# Swapping side chains in a minibinder against a Rhodococcus helix-turn-helix protein

The surface covered by this 93-residue minibinder ran from a helical patch of alanine and leucine flanked by glutamates, across a serine-bearing loop and nearby prolines, to a cluster of arginines. It belonged to the target, a helix-turn-helix domain-containing protein from Rhodococcus. All structures and binding outcomes here were computed, not measured.

Target sequence: MKRIGVINTQESVAKKAAELEAAKELVLGCPTISVPVGATLYGISPQAMYRHCAEGQVQAIRIGRRWRILSAPLREALQLVEDK

Starting binder: SSLKLRALEAILELRILFAAYFAGSGSEKGEEYYKELMKELKKMVESGSEKAAKKLIKKVRERAAELPDVPVDVDLIADIIEEYMEVAKKLNQ

Predicted starting complex, target first:
Amino acid sequence: MKRIGVINTQESVAKKAAELEAAKELVLGCPTISVPVGATLYGISPQAMYRHCAEGQVQAIRIGRRWRILSAPLREALQLVEDK
Amino acid sequence: SSLKLRALEAILELRILFAAYFAGSGSEKGEEYYKELMKELKKMVESGSEKAAKKLIKKVRERAAELPDVPVDVDLIADIIEEYMEVAKKLNQ
Repeated sequence: MKRIGVINTQESVAKKAAELEAAKELVLGCPTISVPVGATLYGISPQAMYRHCAEGQVQAIRIGRRWRILSAPLREALQLVEDK
Repeated sequence: SSLKLRALEAILELRILFAAYFAGSGSEKGEEYYKELMKELKKMVESGSEKAAKKLIKKVRERAAELPDVPVDVDLIADIIEEYMEVAKKLNQ
């Protein structure tokens, strides 16, 4: 049934849009965010984002074994505006 | 509101990591485990229960062991779940 395929595609797009909106809320509302959240904003895998942080291509700090991505430089790079 | 944002981040991290590790494994087992783990995540979030959180951690560990070719960082996932539960407890006070 062709309609089953179309329904699944629309649901997948809606889920990805909701995740992107949540990631935007986090980068706008938090001084730092996690690698998976930053990856969603860039549309890349968490592994790729981890590599960019480790190579200095994304401004982040390391706390223990975790990276925290600096939100303000990321907002500027992605041209995101504060909603409040 | 800071606590609400921390809880949101933890849930989003778990959703993203479950998708990347399990749904992205390229196998029917991985897809099955992804769906199972998303169900357990929902139960943890809805209940706020330490029992549900411990069950989810245990299931992640078990399912990661069944996909040895996927480098699942189980300790990171457990840390995120524990952070979520600490935050959720504070939100209930």

The binder's first helix supplied most of the interface, while its fourth helix and a loop met the arginines. Each mutant carried one swap in the template, meaning the best design up to that point.

## A20N

Binder Ala20, in helix 1, rested against target Pro46. With A20N swapped in, the design ended up a stronger predicted binder and became the template. Asn20 still met Pro46, perhaps covering more of its ring, and binder Arg15 gained packing against target Glu19.

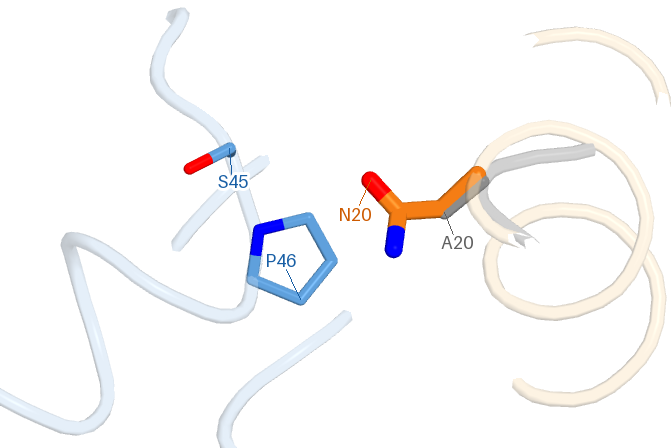
A20N beside target Ser45 and Pro46, with the old side chain gray, the new one orange and target residues blue. Here and below, any dashes link polar atoms that lie close in one sampled model; the discussion ignores those that don't recur across predictions.

## L5R

Binder Leu5, early in helix 1, lay against target Glu25, Leu26, Gly29 and Cys30. Predicted binding deteriorated sharply with L5R. Arginine hydrogen-bonded to the Gly29 backbone but left Glu25 and Leu26, and binder Leu8 lost target Ala22 and Leu26. The hydrogen bond apparently could not repay the lost hydrophobic packing.

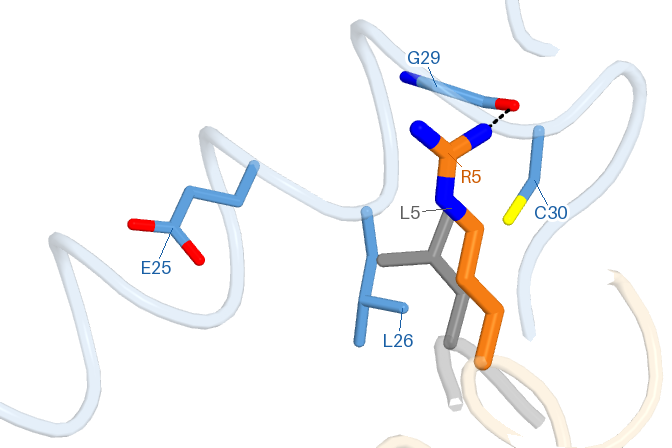
L5R beside target Glu25, Leu26, Gly29 and Cys30.

## E9V

Binder Glu9, in helix 1, touched target Leu26, hydrogen-bonded to the Ser34 backbone and formed a salt bridge with Arg68. E9V greatly weakened modelled binding. No reliable placement emerged, plausibly because valine can make neither polar interaction.

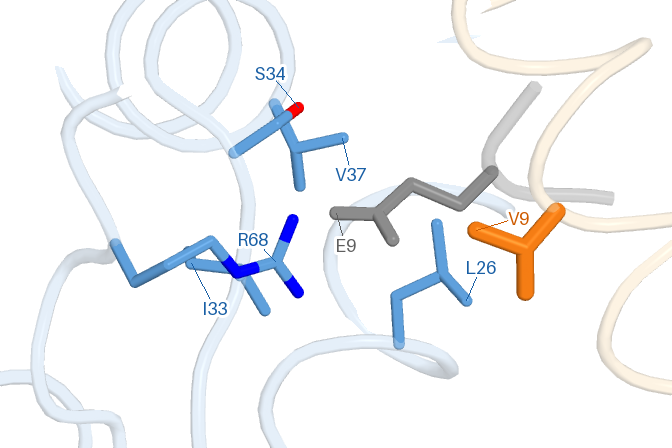
E9V among target Leu26, Ser34 and Arg68.

## I80Y

Binder Ile80, in helix 4, only grazed target Arg66. The I80Y mutant was predicted to associate far less readily than the template. Its position on the target was uncertain, and the faint original contact did not explain so large a loss.

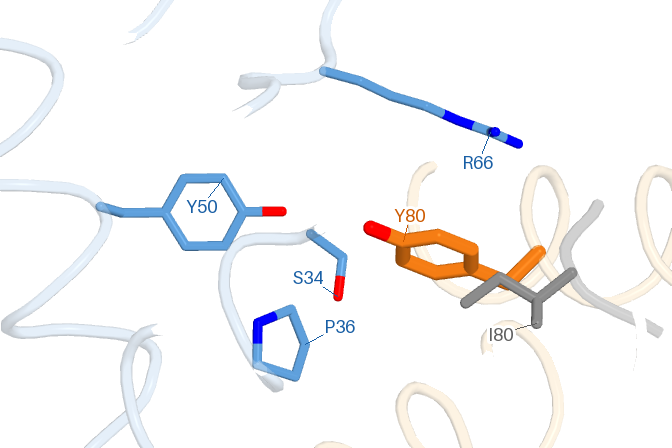
I80Y near target Ser34, Pro36, Tyr50 and Arg66.

## E9D

E9D shortened the binder glutamate that reached target Leu26, Ser34 and Arg68. Upon this swap, the modelled complex formed far less readily. Aspartate kept those partners and added a hydrogen bond to Ser34, but binder Leu5 lost target Glu25, and binder Leu8 lost target Ala22 and Leu26. The helix may have shifted to accommodate the shorter reach, sacrificing nearby packing.

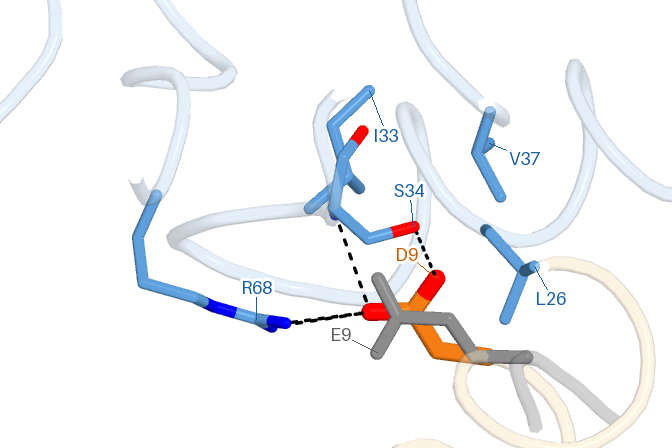
E9D among target Leu26, Ser34 and Arg68.

## I16V

Binder Ile16, in helix 1, leaned on target Pro36. The I16V mutant was a stronger predicted hit than the template and replaced it, retaining A20N. Valine held the proline contact, while binder Glu9 gained packing on target Val37. Trimming a methyl group may have let the helix settle more snugly.

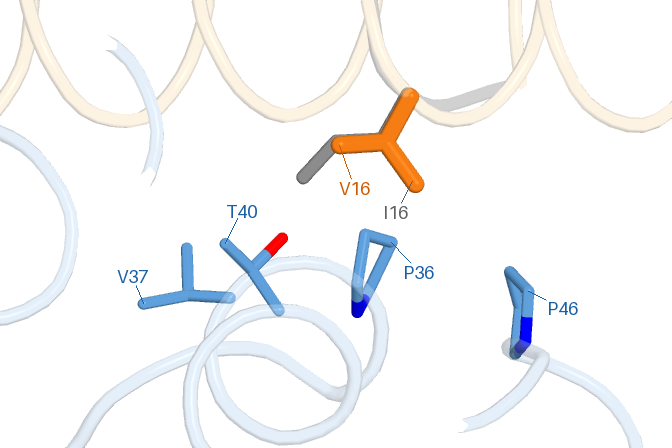
I16V near target Pro36, Val37, Thr40 and Pro46.

## R15I

Binder Arg15, in helix 1, formed a salt bridge with target Glu19. Swapping in R15I produced a much weaker predicted binder. It had no dependable pose, possibly because a short, nonpolar side chain could not replace the charge pair.

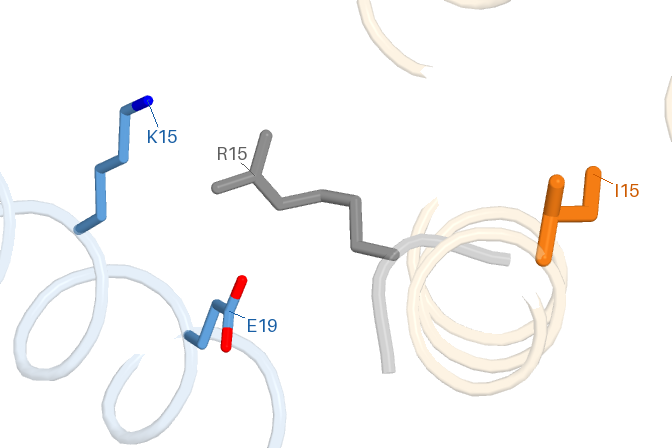
R15I laid onto the template's pose, near target Lys15 and Glu19.

## E9Y

E9Y put an aromatic ring where binder Glu9 met target Leu26, Ser34, Val37 and Arg68. Computed binding fell far below the template's. The binder adopted a different pose, with tyrosine against target Leu26, Gly29 and Cys30. The bulky, neutral ring probably could not use the glutamate's polar site.

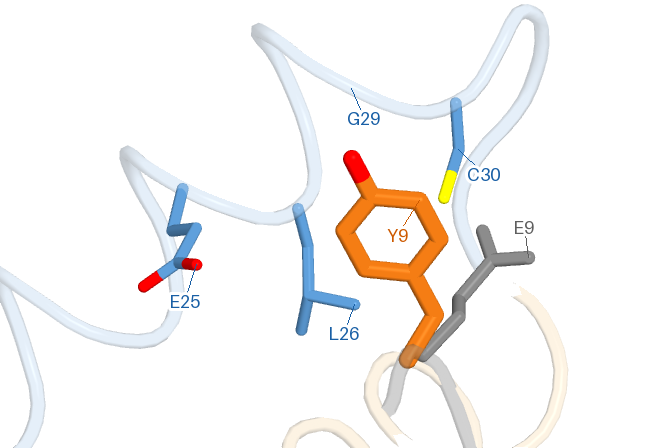
E9Y near target Leu26, Gly29 and Cys30, with the old binder laid onto the new pose.

## E13K

Binder Glu13, in helix 1, hydrogen-bonded to target Ser34, packed against Ser34 and Pro36, and paired with Arg66. E13K severely weakened predicted binding. No trustworthy arrangement was found, and a positive charge facing the target's arginines was a likely cause.

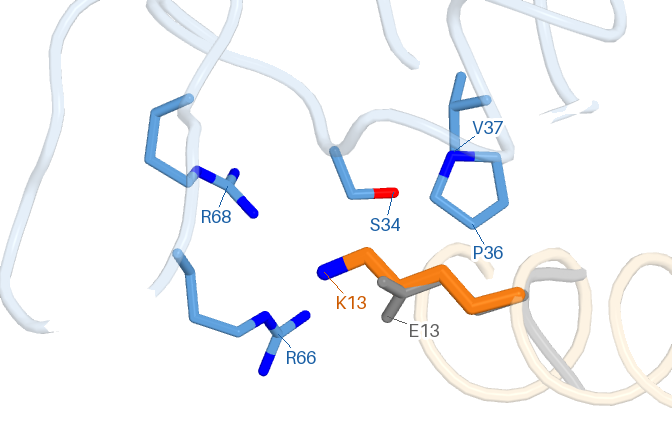
E13K laid onto the template's pose, near target Ser34, Pro36, Arg66 and Arg68.

## R15Y

R15Y replaced the binder arginine paired with target Glu19. This mutant was expected to associate less readily than the template. Tyrosine lay against Glu19 without a salt bridge, and binder Val16 gained contact with target Pro46. Packing seemed to compensate only partly for the missing charge.

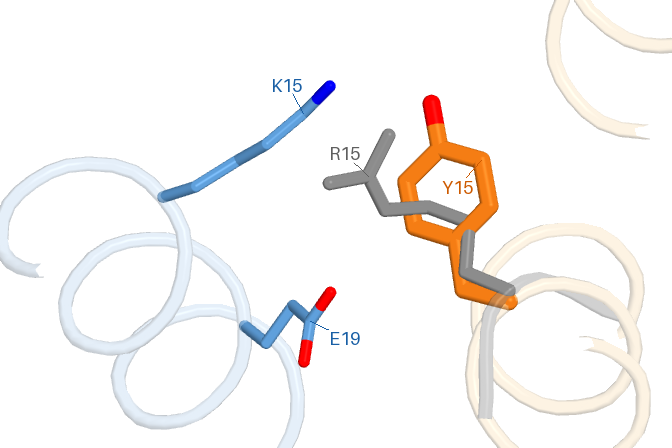
R15Y beside target Lys15 and Glu19.

## L76F

Binder Leu76, in helix 4, sat against target Arg66. Upon L76F, the predicted complex formed less readily. Phenylalanine touched the same arginine, so the contacts left the decline unexplained.

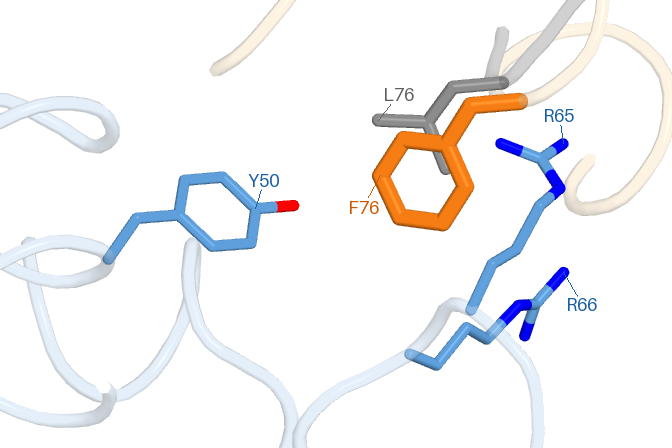
L76F near target Tyr50, Arg65 and Arg66.

## D79S

Binder Asp79, in helix 4, made a salt bridge with target Arg65. The D79S mutant was computed to be a hit comparable to the template, and the swap was not kept. Serine found no lasting partner, suggesting that this bridge contributed little, as is common for charge pairs exposed to water.

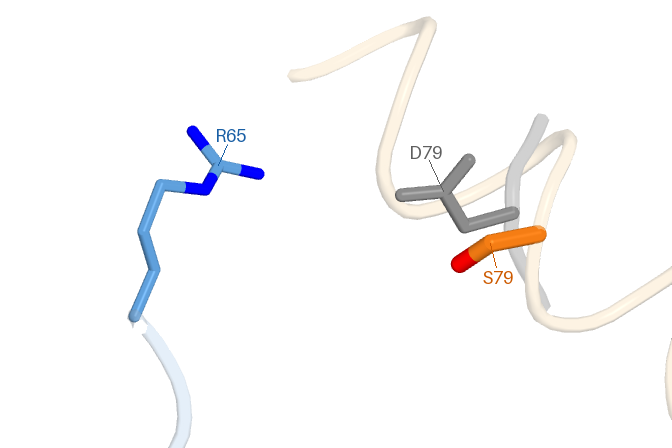
D79S near target Arg65.

## R15E

R15E reversed the charge of the binder arginine that bridged to target Glu19. With this swap, the design ended up a far weaker predicted binder. The new carboxylate sat close to Glu19, presumably turning attraction into repulsion.

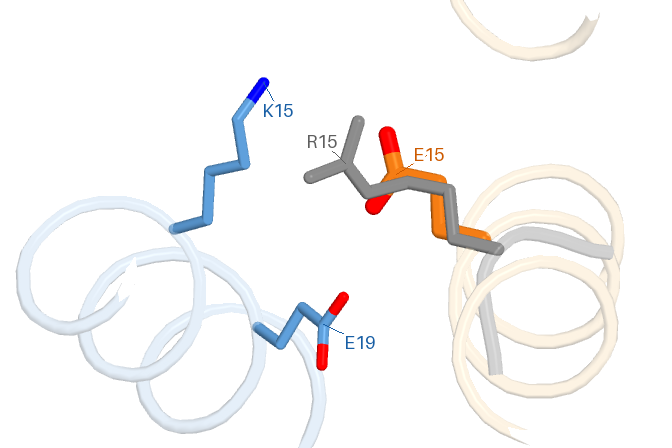
R15E beside target Lys15 and Glu19.

## E9Q

E9Q preserved the length of binder Glu9, the partner of target Ser34 and Arg68, but removed its charge. Modelled binding deteriorated steeply versus the template. The mutant could not be placed with confidence. Taken with E9D, this suggested that the site needed both negative charge and glutamate's reach.

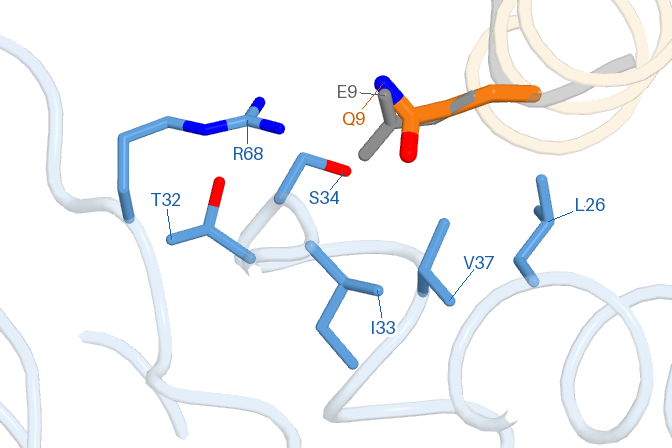
E9Q among target Leu26, Ser34, Val37 and Arg68.

## L17Q

Binder Leu17, in helix 1, pressed against target Pro36. L17Q greatly weakened computed binding. No convincing pose remained, perhaps because a polar amide was a poor cover for proline's nonpolar ring.

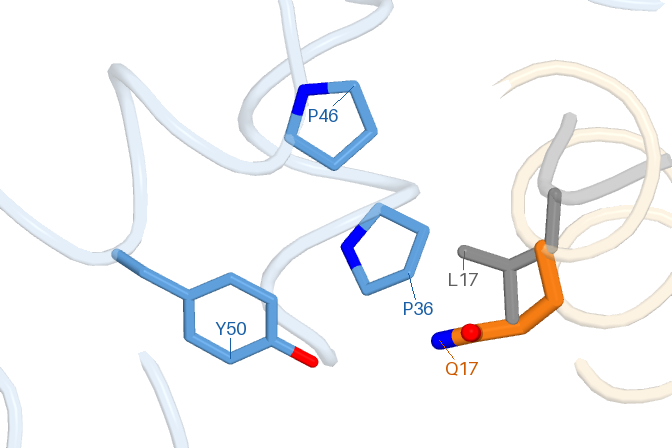
L17Q near target Pro36, Pro46 and Tyr50.

## L12K

Binder Leu12, in helix 1, nestled among target Glu19, Ala22, Ala23 and Val37. The L12K mutant was predicted to associate much less readily than the template. Its binding geometry was unresolved. Burying a charge in this largely nonpolar patch probably cost more than Glu19 could offset.

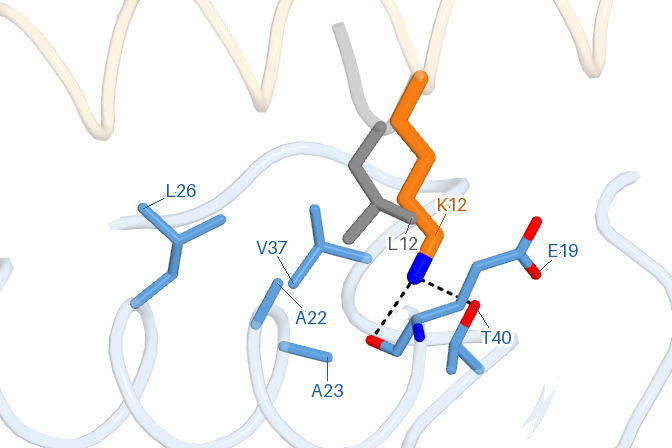
L12K among target Glu19, Ala22, Ala23 and Val37.

## R15K

R15K conserved the positive charge with which binder Arg15 engaged target Glu19. The mutant was a weaker predicted hit than the template. The new lysine only brushed Glu19, implying that arginine's longer reach or forked guanidinium group mattered alongside its charge.

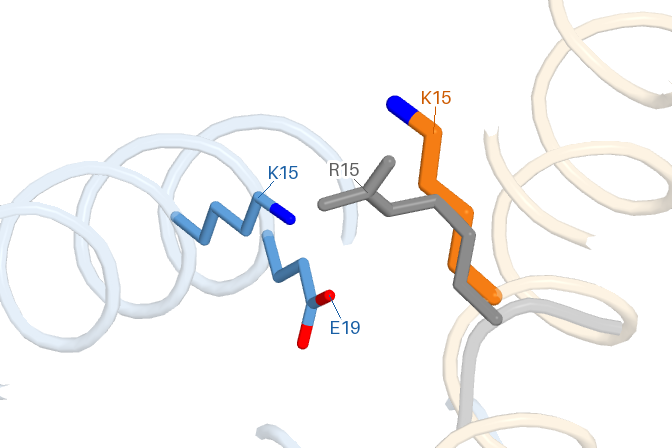
R15K beside target Lys15 and Glu19.

## K35D

Binder Lys35, in helix 2, had no persistent contact with the target. Predicted binding improved with K35D, and the swap was kept. Aspartate made no stable contact either, so direct interactions did not explain the gain. An effect on the binder's overall charge or fold was possible.

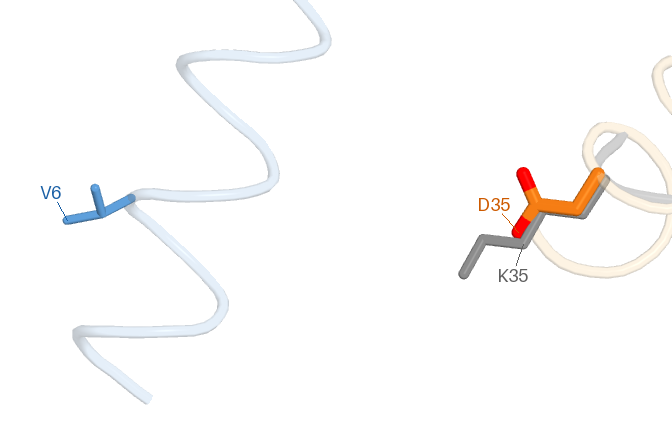
K35D shown with target Val6.

## The design carrying A20N, I16V and K35D

The best design combined A20N, I16V and K35D. It was predicted to bind far better than the starting binder, through a confidently modelled interface.

Final binder: SSLKLRALEAILELRVLFANYFAGSGSEKGEEYYDELMKELKKMVESGSEKAAKKLIKKVRERAAELPDVPVDVDLIADIIEEYMEVAKKLNQ

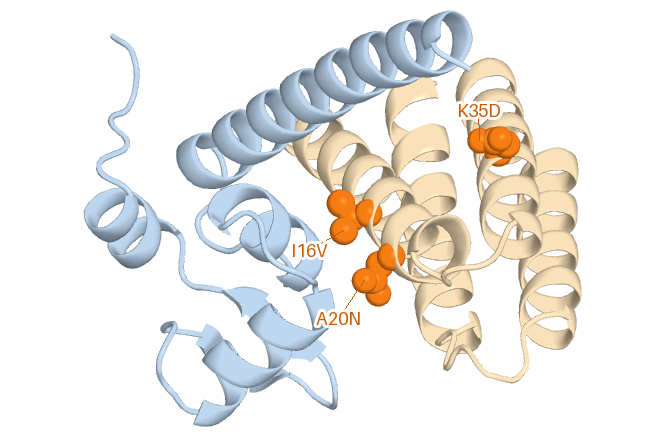
The final complex, with the target pale blue, the binder pale orange and the swapped side chains as orange spheres.

## What the target favored

The predictions favored an interface carried by binder helix 1. Its Leu5, Leu8 and Leu12 covered the nonpolar patch around target Ala22 and Leu26, while its Val16 and Leu17 covered target Pro36 and Pro46. Valine was preferred to isoleucine at binder position 16, and asparagine to alanine at position 20.

The favored polar contacts depended on shape as well as charge. Binder Glu9 joined target Ser34 and Arg68, binder Glu13 hydrogen-bonded to target Ser34, and binder Arg15 paired with target Glu19. In helix 4, leucine was preferred to phenylalanine at position 76. Binder Asp73 paired with target Arg65, and binder Asp79 and Glu83 ended up paired with target Arg66, although Asp79 had earlier seemed dispensable. Outside the contact surface, aspartate was favored over lysine at binder position 35.

The predictions argued against positive charge at binder positions 5, 12 and 13, glutamine at 17, aromatic rings at 76 and 80, and even conservative replacements for Glu9 or Arg15.